# Designing a minibinder against a DUF2262 protein

The target is a DUF2262 domain-containing protein from Eubacteriales, and the sequence used here may be just one of its domains.

Target sequence: MIKFDEELELYTTEIDGVIFTWEEEPPKDAEEQAAEAAANYRERLPEIIAFMLPSLRQMYGEVTAEEAARKIGRPSIDLDAGQVSYCEQRFDDMHIFSFEFSGDDFQELDYLSIDG

The starting binder has 71 residues: MKKFIKKFYRKYRILFFKLKRKARKLQKKGFKVLKIFRLPDGGVALLAYDRDELHLYYISPNGSFIKKKIR

A model of the two together, with the target as the first chain:
Amino acid sequence: MIKFDEELELYTTEIDGVIFTWEEEPPKDAEEQAAEAAANYRERLPEIIAFMLPSLRQMYGEVTAEEAARKIGRPSIDLDAGQVSYCEQRFDDMHIFSFEFSGDDFQELDYLSIDG
Amino acid sequence: MKKFIKKFYRKYRILFFKLKRKARKLQKKGFKVLKIFRLPDGGVALLAYDRDELHLYYISPNGSFIKKKIR
Repeated sequence: MIKFDEELELYTTEIDGVIFTWEEEPPKDAEEQAAEAAANYRERLPEIIAFMLPSLRQMYGEVTAEEAARKIGRPSIDLDAGQVSYCEQRFDDMHIFSFEFSGDDFQELDYLSIDG
Repeated sequence: MKKFIKKFYRKYRILFFKLKRKARKLQKKGFKVLKIFRLPDGGVALLAYDRDELHLYYISPNGSFIKKKIR
């Protein structure tokens, strides 16, 4: 169920460990779109991890794919902007990770950043 | 001790999350994001270039958003 989060000032929902956010009241098919995206995210997670690993290793030293999968936490996905953020990552207390994607199956990933 | 520090870092990460969302919107409008940085007051700022103009976007520690054009 989509709820407005007053702290974030975003409409949010969570499906199978994947958070979705909207700036405006979402369209009536938003939960169906989010469910499909959540399934696609889970299917592509190994490739997403592989995409993230070089930057994680540069920042945190030796990191395995298993450790990254365990520590990046729940993604927060903005489908309209094509952006994934990890505000609950457990590598440290002060950074967020984010990357951009295009399409609906996370095959085109770019611009990973670690900010804090 | 650790609880207070974790609450502080959570608020701080929320500010960065909000600013990164703004940066993405600017990028989609054709802005070039030059720098994201902390300010001494605990806020976070974004410096972006819009063709011939330099812009500063700022989120205060309490979440207020402010935009300034720099000549």

The site is a surface of strands and loops. It is rich in acidic residues, including the target's Glu7, Glu23, Asp78, Glu100 and Asp115, with hydrophobic patches around Leu8, Leu10, Met94 and Ile96. The binder lays its first helix, loaded with lysine and arginine, across this surface. All structures and outcomes below are computed predictions, and none has been checked by experiment.

## Step 1: Phe16→Leu

With Phe16→Leu in the binder's helix, predicted affinity rises. Phenylalanine lies against the target's Ile96, Asp115 and Gly116, and leucine keeps Ile96 and Asp115. The binder's Arg13 also gains a hydrogen bond to the backbone of target His95. The smaller side chain may let the helix settle more comfortably. Leu16 is kept.

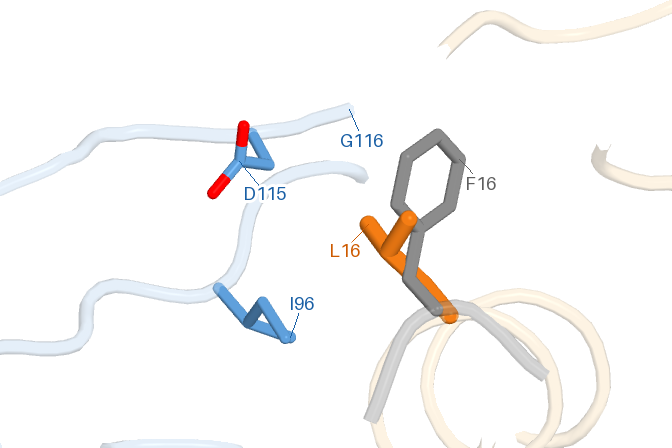
Phe16→Leu beside target Ile96, Asp115 and Gly116, with the old side chain in gray, the new one in orange and target residues in blue. In every panel, a dashed line is a polar contact in that particular model; only those that persist from model to model count as bonds in the text.

## Step 2: Arg13→Lys

Arg13→Lys ranks about the same as the best design so far. From the helix, arginine hydrogen-bonds to the target backbone at Gln89, Asp93 and His95. Lysine bonds to the backbone of Cys87 instead, while still resting on Asp93, Met94 and Ile96. Either long, positive side chain seems able to find a backbone partner here. Arg13 stays.

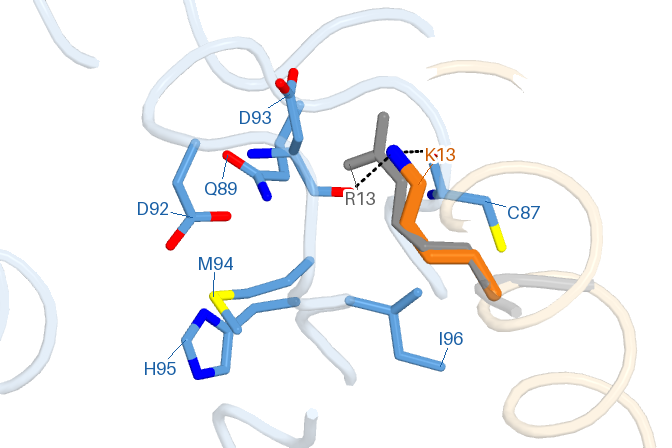
Arg13→Lys near target Cys87, Gln89, Asp93, Met94, His95 and Ile96.

## Step 3: Lys20→Arg/Gln27→Arg

The helix edits Lys20→Arg/Gln27→Arg are predicted to improve binding. Arg20 retains lysine's hydrogen bond to target Ser113 and salt bridge to Asp115, and leans on Ser98 rather than Ile96. Gln27 only grazes target Glu100, whereas Arg27 forms a salt bridge with it and rests against Tyr111. Added positive charge suits this acidic surface, though the gain cannot be assigned to either edit alone. Both are carried forward.

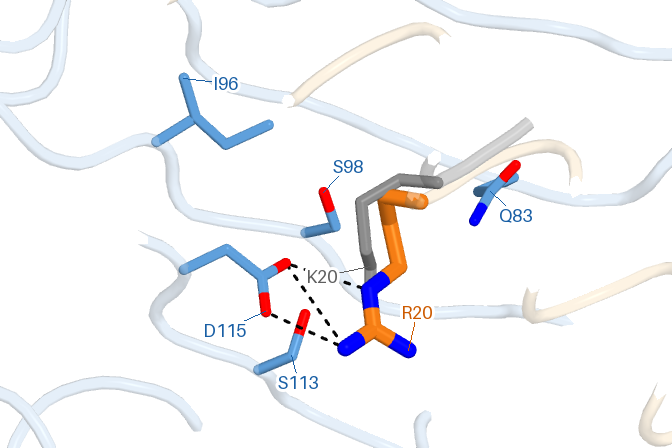
Lys20→Arg with target Gln83, Ile96, Ser98, Ser113 and Asp115.

## Step 4: Arg21→His

Predicted affinity falls with Arg21→His. This helix arginine lies on target Leu10 and forms salt bridges with Glu23 and Asp78. Histidine, shorter and mostly uncharged, gives these up and touches only Gln83. The lost charge pairing is the likely cost, and Arg21 stays.

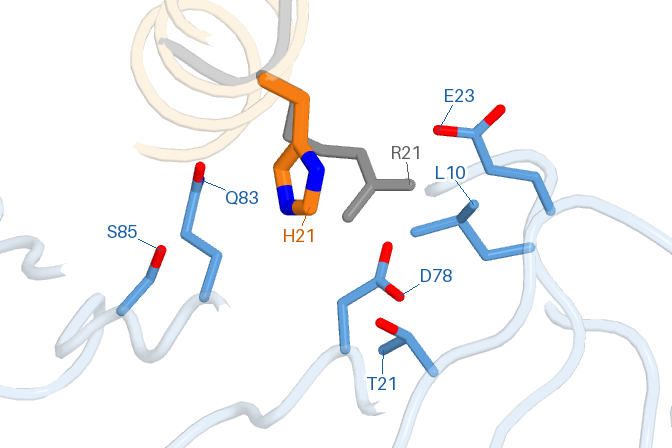
Arg21→His among target Leu10, Glu23, Asp78 and Gln83.

## Step 5: Arg38→Ala

Arg38→Ala, in the binder's first strand, ranks better. Arginine rests against target Met94 without a salt bridge, while alanine merely brushes Met94 and Gly116. No new contact explains the gain, but removing a bulky, unpaired charge from beside a hydrophobic residue may help. Ala38 is kept.

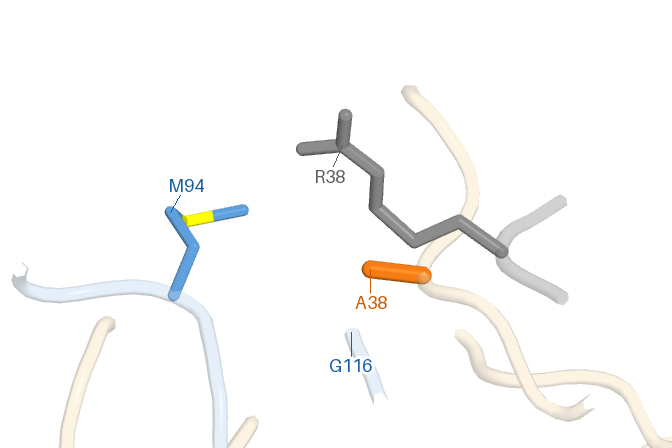
Arg38→Ala near target Met94 and Gly116.

## Step 6: Ile36→Ala

With Ile36→Ala, the design is predicted to bind far worse. Ile36 sits in a binder loop, where it presses on target Asp115 and makes a main-chain hydrogen bond with Gly116. Alanine hardly reaches either residue. In this version of the loop, the larger side chain may hold the backbone in place. The edit is dropped.

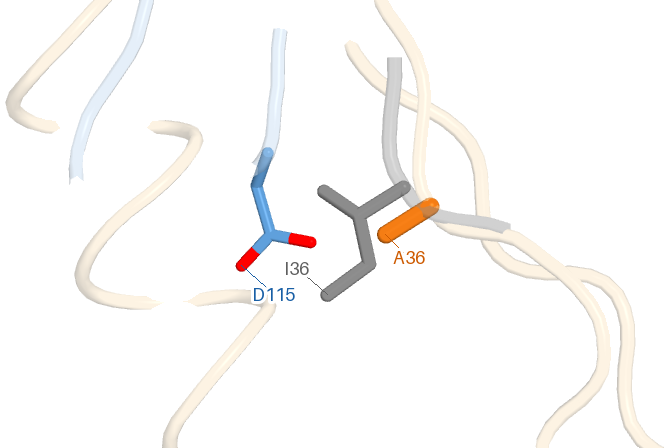
Ile36→Ala beside target Asp115.

## Step 7: Arg27→Lys/Ile36→Ala

Arg27→Lys/Ile36→Ala ranks far worse than the best design so far. Lys27 preserves the salt bridge to target Glu100 and the contact with Tyr111, but Ala36 loses its hold on Asp115 and Gly116. The loop edit alone was enough for a large drop in step 6, so this says little about lysine at 27. Neither edit is kept.

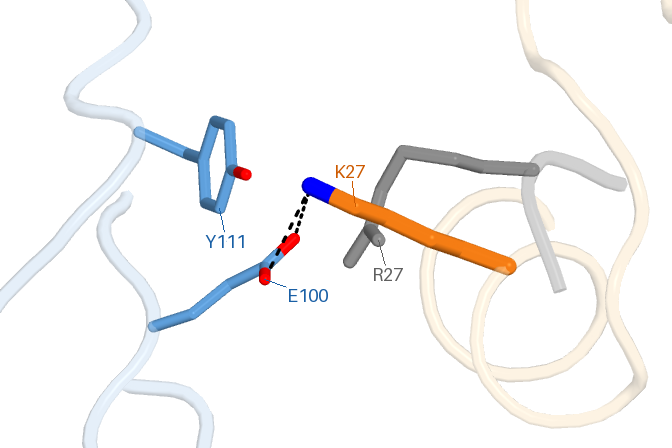
Arg27→Lys with target Glu100 and Tyr111.

## Step 8: Phe4→Glu/Leu47→Ile

Phe4→Glu/Leu47→Ile leaves predicted affinity essentially unchanged. Position 4 is early in the binder's helix and position 47 is in its second strand. Neither makes lasting contact with the target before or after, which fits the neutral result. The edits are not adopted.

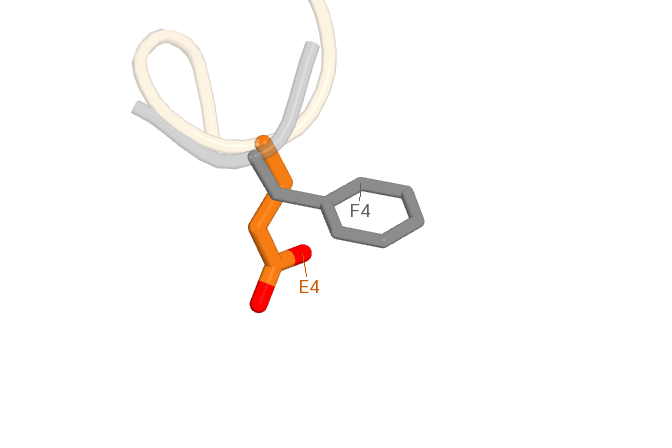
Phe4→Glu, with no target residue near enough to be drawn.

## Step 9: Arg20→Leu/Lys25→Tyr/Arg27→Leu/Phe37→Trp

Predicted affinity falls sharply with Arg20→Leu/Lys25→Tyr/Arg27→Leu/Phe37→Trp. The helix edits remove salt bridges to target Asp115, Glu23 and Glu100, respectively. Leu20 still touches Asp115, but Tyr25 and Leu27 find no stable partner. Nor does Trp37 in the first strand, where phenylalanine only skimmed target Gly116. Stripping positive charge from this face probably drives the loss, though individual effects cannot be separated. All are discarded.

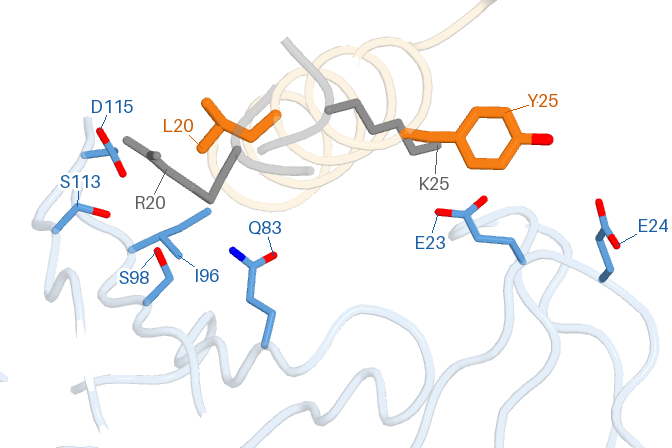
Arg20→Leu/Lys25→Tyr near target Glu23, Ser98, Ser113 and Asp115.

## Step 10: Arg13→Pro/Phe17→Trp/Arg27→His/Ile36→Val

Arg13→Pro/Phe17→Trp/Arg27→His/Ile36→Val ranks far worse. The model cannot place this variant reliably, so its contacts are unknown. Proline could disrupt the helix and cannot reproduce Arg13's hydrogen bonds. Tryptophan may crowd the patch that Phe17 covers, made of target Leu8, Leu10, Ser85 and Cys87. The other edits shorten side chains facing target Glu100 and Asp115. Any of these could contribute, and none is kept.

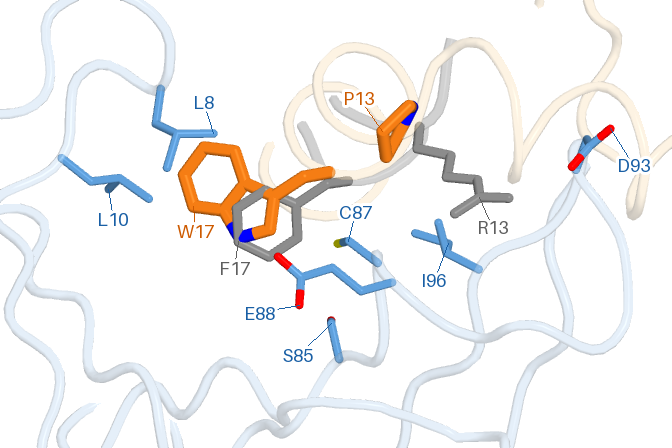
Arg13→Pro/Phe17→Trp, with the variant overlaid on the earlier design's pose, near target Leu8, Leu10, Cys87, Asp93 and Ile96.

## Step 11: Tyr9→Phe/Arg20→Tyr/Arg24→Lys/Arg27→Ser

The combination Tyr9→Phe/Arg20→Tyr/Arg24→Lys/Arg27→Ser is predicted to impair binding severely. No trustworthy bound structure emerges. Before these helix edits, Tyr9 lies on target Asp93 and Met94, and Arg24 on Ala81, Gln83 and Glu100. Their replacements are conservative, whereas Tyr20 and Ser27 cannot make the salt bridges to Asp115 and Glu100. That makes the latter edits plausible, but unproven, causes. The set is rejected.

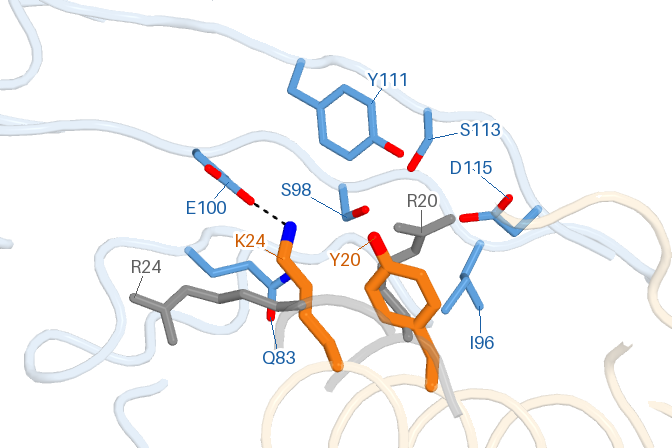
Arg20→Tyr/Arg24→Lys near target Gln83, Glu100, Ser113 and Asp115.

## Step 12: Lys35→Asn

The design is predicted to bind worse with Lys35→Asn. Neither side chain at this loop position steadily touches the target, so the contacts do not explain the drop. The edit is not kept.

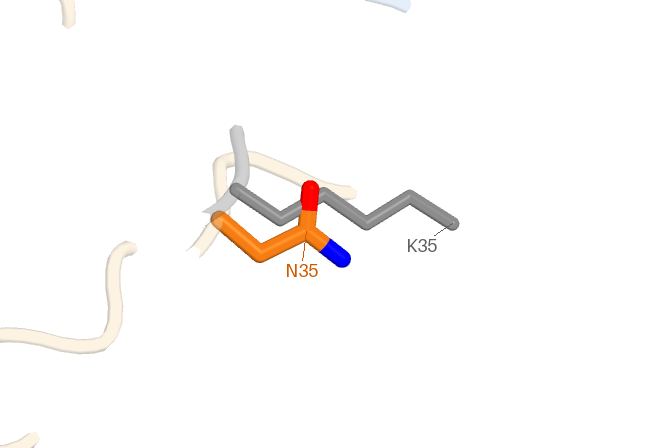
Lys35→Asn, with no target residue within drawing range.

## Step 13: Arg20→Leu

Arg20→Leu by itself ranks far worse. Leucine lies against target Ile96 and Asp115, but cannot replace arginine's hydrogen bond to Ser113 or its salt bridge to Asp115. Both lysine and arginine make those bonds, suggesting that this position needs a long, positive hydrogen-bond donor. This edit could also account for much of the loss in step 9. Arg20 stays.

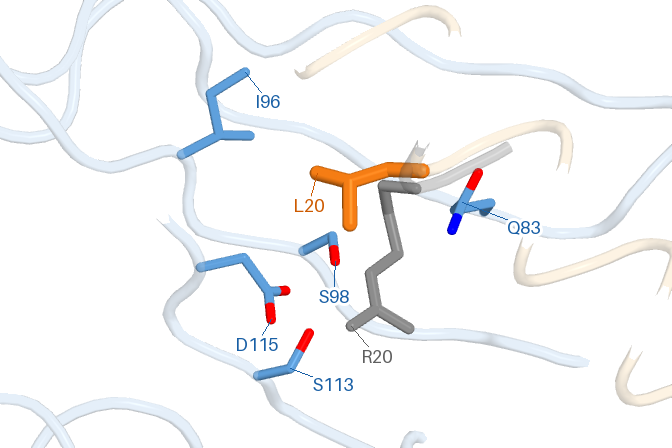
Arg20→Leu with target Ile96, Ser98, Ser113 and Asp115.

## Step 14: Arg21→Gln

Arg21→Gln lowers predicted affinity. Glutamine is polar but neutral, and makes only glancing contact with target Leu10, Glu23, Asp78 and Gln83. As with histidine, the salt bridges disappear, so reach and charge both appear to matter. Arg21 is retained.

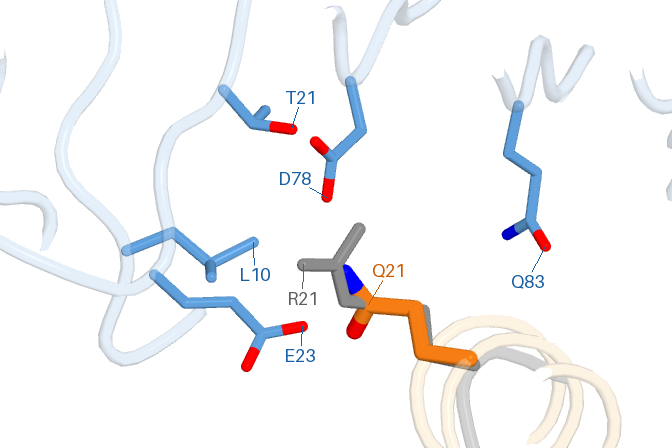
Arg21→Gln among target Leu10, Glu23, Asp78 and Gln83.

## Step 15: Phe17→Thr

With Phe17→Thr, predicted affinity falls steeply. The variant has no dependable placement on the target. Threonine is probably too small and polar to cover target Leu8, Leu10, Ser85 and Cys87 as the ring does, and it is also less suited to a helix. This single edit points to Phe17 as a hydrophobic anchor, and Phe17 stays.

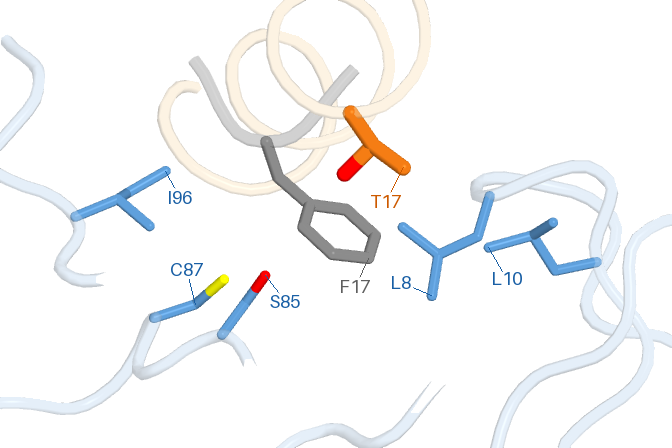
Phe17→Thr facing target Leu8, Leu10, Ser85 and Cys87.

## Step 16: Lys35→Asn/Ile36→Ala

Together, Lys35→Asn/Ile36→Ala rank worse than the best design so far. The drop is milder than with Ala36 alone, and the loop now engages the target differently. Asn35 hydrogen-bonds to the backbone of target Ile114. Ala36 keeps isoleucine's contact with Asp115 and main-chain bond with Gly116, and adds a backbone hydrogen bond to Asp115. However, the binder's Arg21 no longer rests on target Glu23, and Lys25 loses its salt bridge there, which may offset the gains. The pair is not adopted.

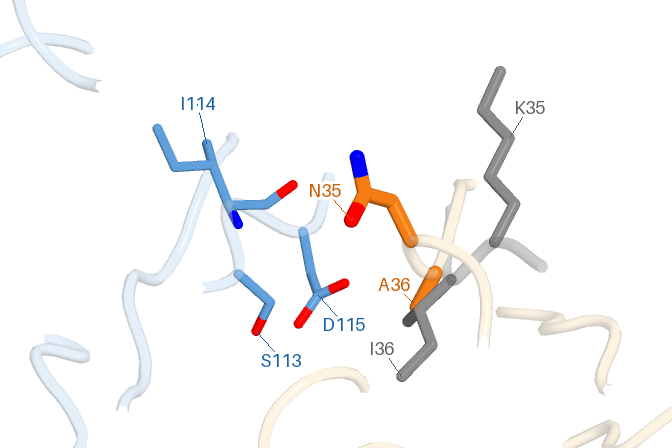
Lys35→Asn/Ile36→Ala beside target Ser113, Ile114 and Asp115.

## Step 17: Lys35→Asn/Ile36→Ala/Leu54→Val/His55→Tyr

Lys35→Asn/Ile36→Ala/Leu54→Val/His55→Tyr is predicted to bind better than the best design so far. The loop makes the same hydrogen bonds as in step 16, and the same Glu23 contacts are lost. Now Asn35 also nestles against target Ile114, the binder's Tyr12 reaches Gly116, and Arg27 hydrogen-bonds to Tyr111.

Only the edits at 54 and 55, in the binder's third strand, distinguish this variant from step 16. Neither position has a steady target contact, so they presumably act through the binder's fold, perhaps by supporting the altered loop. All four edits are carried forward.

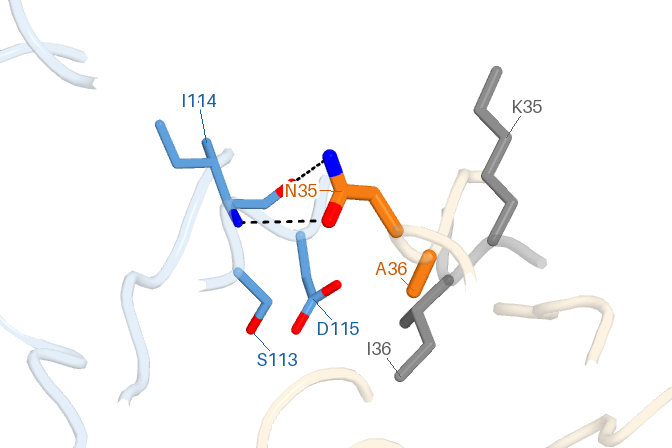
Lys35→Asn/Ile36→Ala against target Ser113, Ile114 and Asp115.

## Step 18: Asn35→Lys/Ala36→Ile

Restoring the original loop with Asn35→Lys/Ala36→Ile ranks far worse. Lys35 lets go of target Ile114, and Ile36 touches Asp115 without the backbone hydrogen bonds to it or to Gly116. The binder's Lys25 regains its salt bridge to target Glu23, but Arg24 loses its own to Glu100. Val54 and Tyr55 are thus not enough by themselves, and the loop and strand edits appear to depend on each other. Asn35 and Ala36 stay.

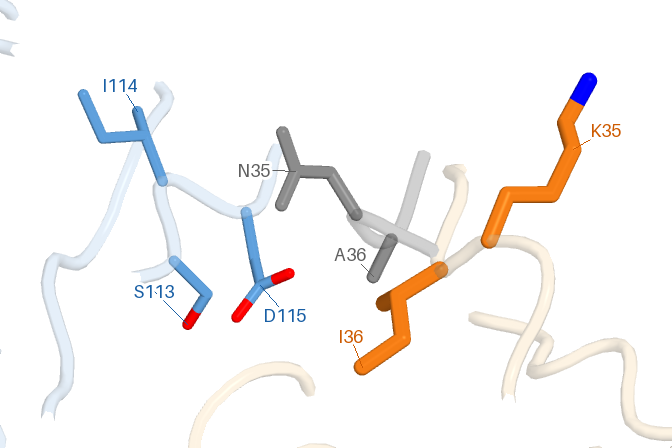
Asn35→Lys/Ala36→Ile beside target Ser113, Ile114 and Asp115.

## Step 19: Lys2→Ser/Arg24→Gly

Predicted affinity rises with Lys2→Ser/Arg24→Gly. Position 2, at the start of the helix, stays clear of the target. Gly24 gives up arginine's hydrogen bond to the backbone of target Ala81, its salt bridge to Glu100 and most of its contact with Gln83. Elsewhere, the binder's Phe17 reaches target Ser76, Arg21 hydrogen-bonds to target Thr21, and Lys25 pairs with Glu23 again.

Removing a bulky side chain may let the helix seat better, and the binder's Lys28 now serves Ala81 and Glu100. Neither edit is tested alone, so the credit is shared. Both are kept.

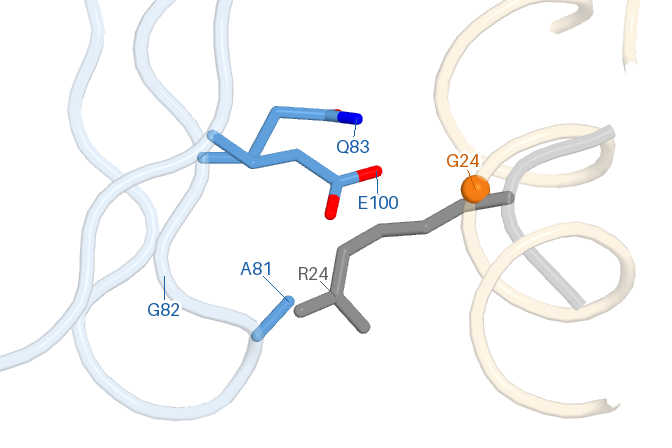
Arg24→Gly near target Ala81, Gly82, Gln83 and Glu100.

## The resulting design

The design from step 19 is the best overall. It ranks far better than the start, and its interface is predicted with confidence. It carries Lys2→Ser/Phe16→Leu/Lys20→Arg/Arg24→Gly/Gln27→Arg in the helix, Lys35→Asn/Ile36→Ala in the loop and Arg38→Ala/Leu54→Val/His55→Tyr in the strands.

Final sequence: MSKFIKKFYRKYRILLFKLRRKAGKLRKKGFKVLNAFALPDGGVALLAYDRDEVYLYYISPNGSFIKKKIR

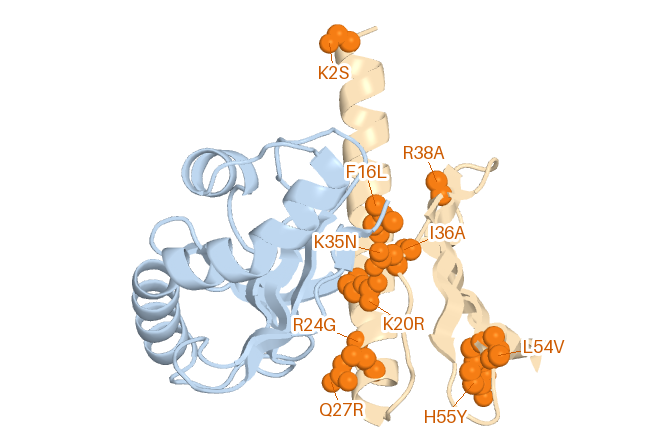
The whole final complex, with the target in pale blue, the binder in pale orange and side chains that differ from the start as orange spheres.

## What this target wants from a binder

The predictions favor a helix with a hydrophobic center and long, positive side chains aimed at particular acids. The binder's Phe17 covers the target's Leu8 and Leu10 patch, and leucine is preferred to phenylalanine at 16, against Ile96. Arginine suits position 20 for Ser113 and Asp115, position 21 for Glu23 and Asp78, and position 27 for Glu100 and Tyr111, although 27 is never edited alone. Position 13 accepts arginine or lysine for bonding to the target backbone.

Positive charge is not needed everywhere: the best design has alanine at 38 and glycine at 24. The predictions also favor a loop with Asn35 and Ala36 hydrogen-bonded along the target's Ile114 to Gly116, provided the Val54/Tyr55 pair comes with it.

They argue against a small polar residue at 17, a hydrophobic one at 20, and shorter, neutral ones at 21, and against making the loop edits without their partners in the strand.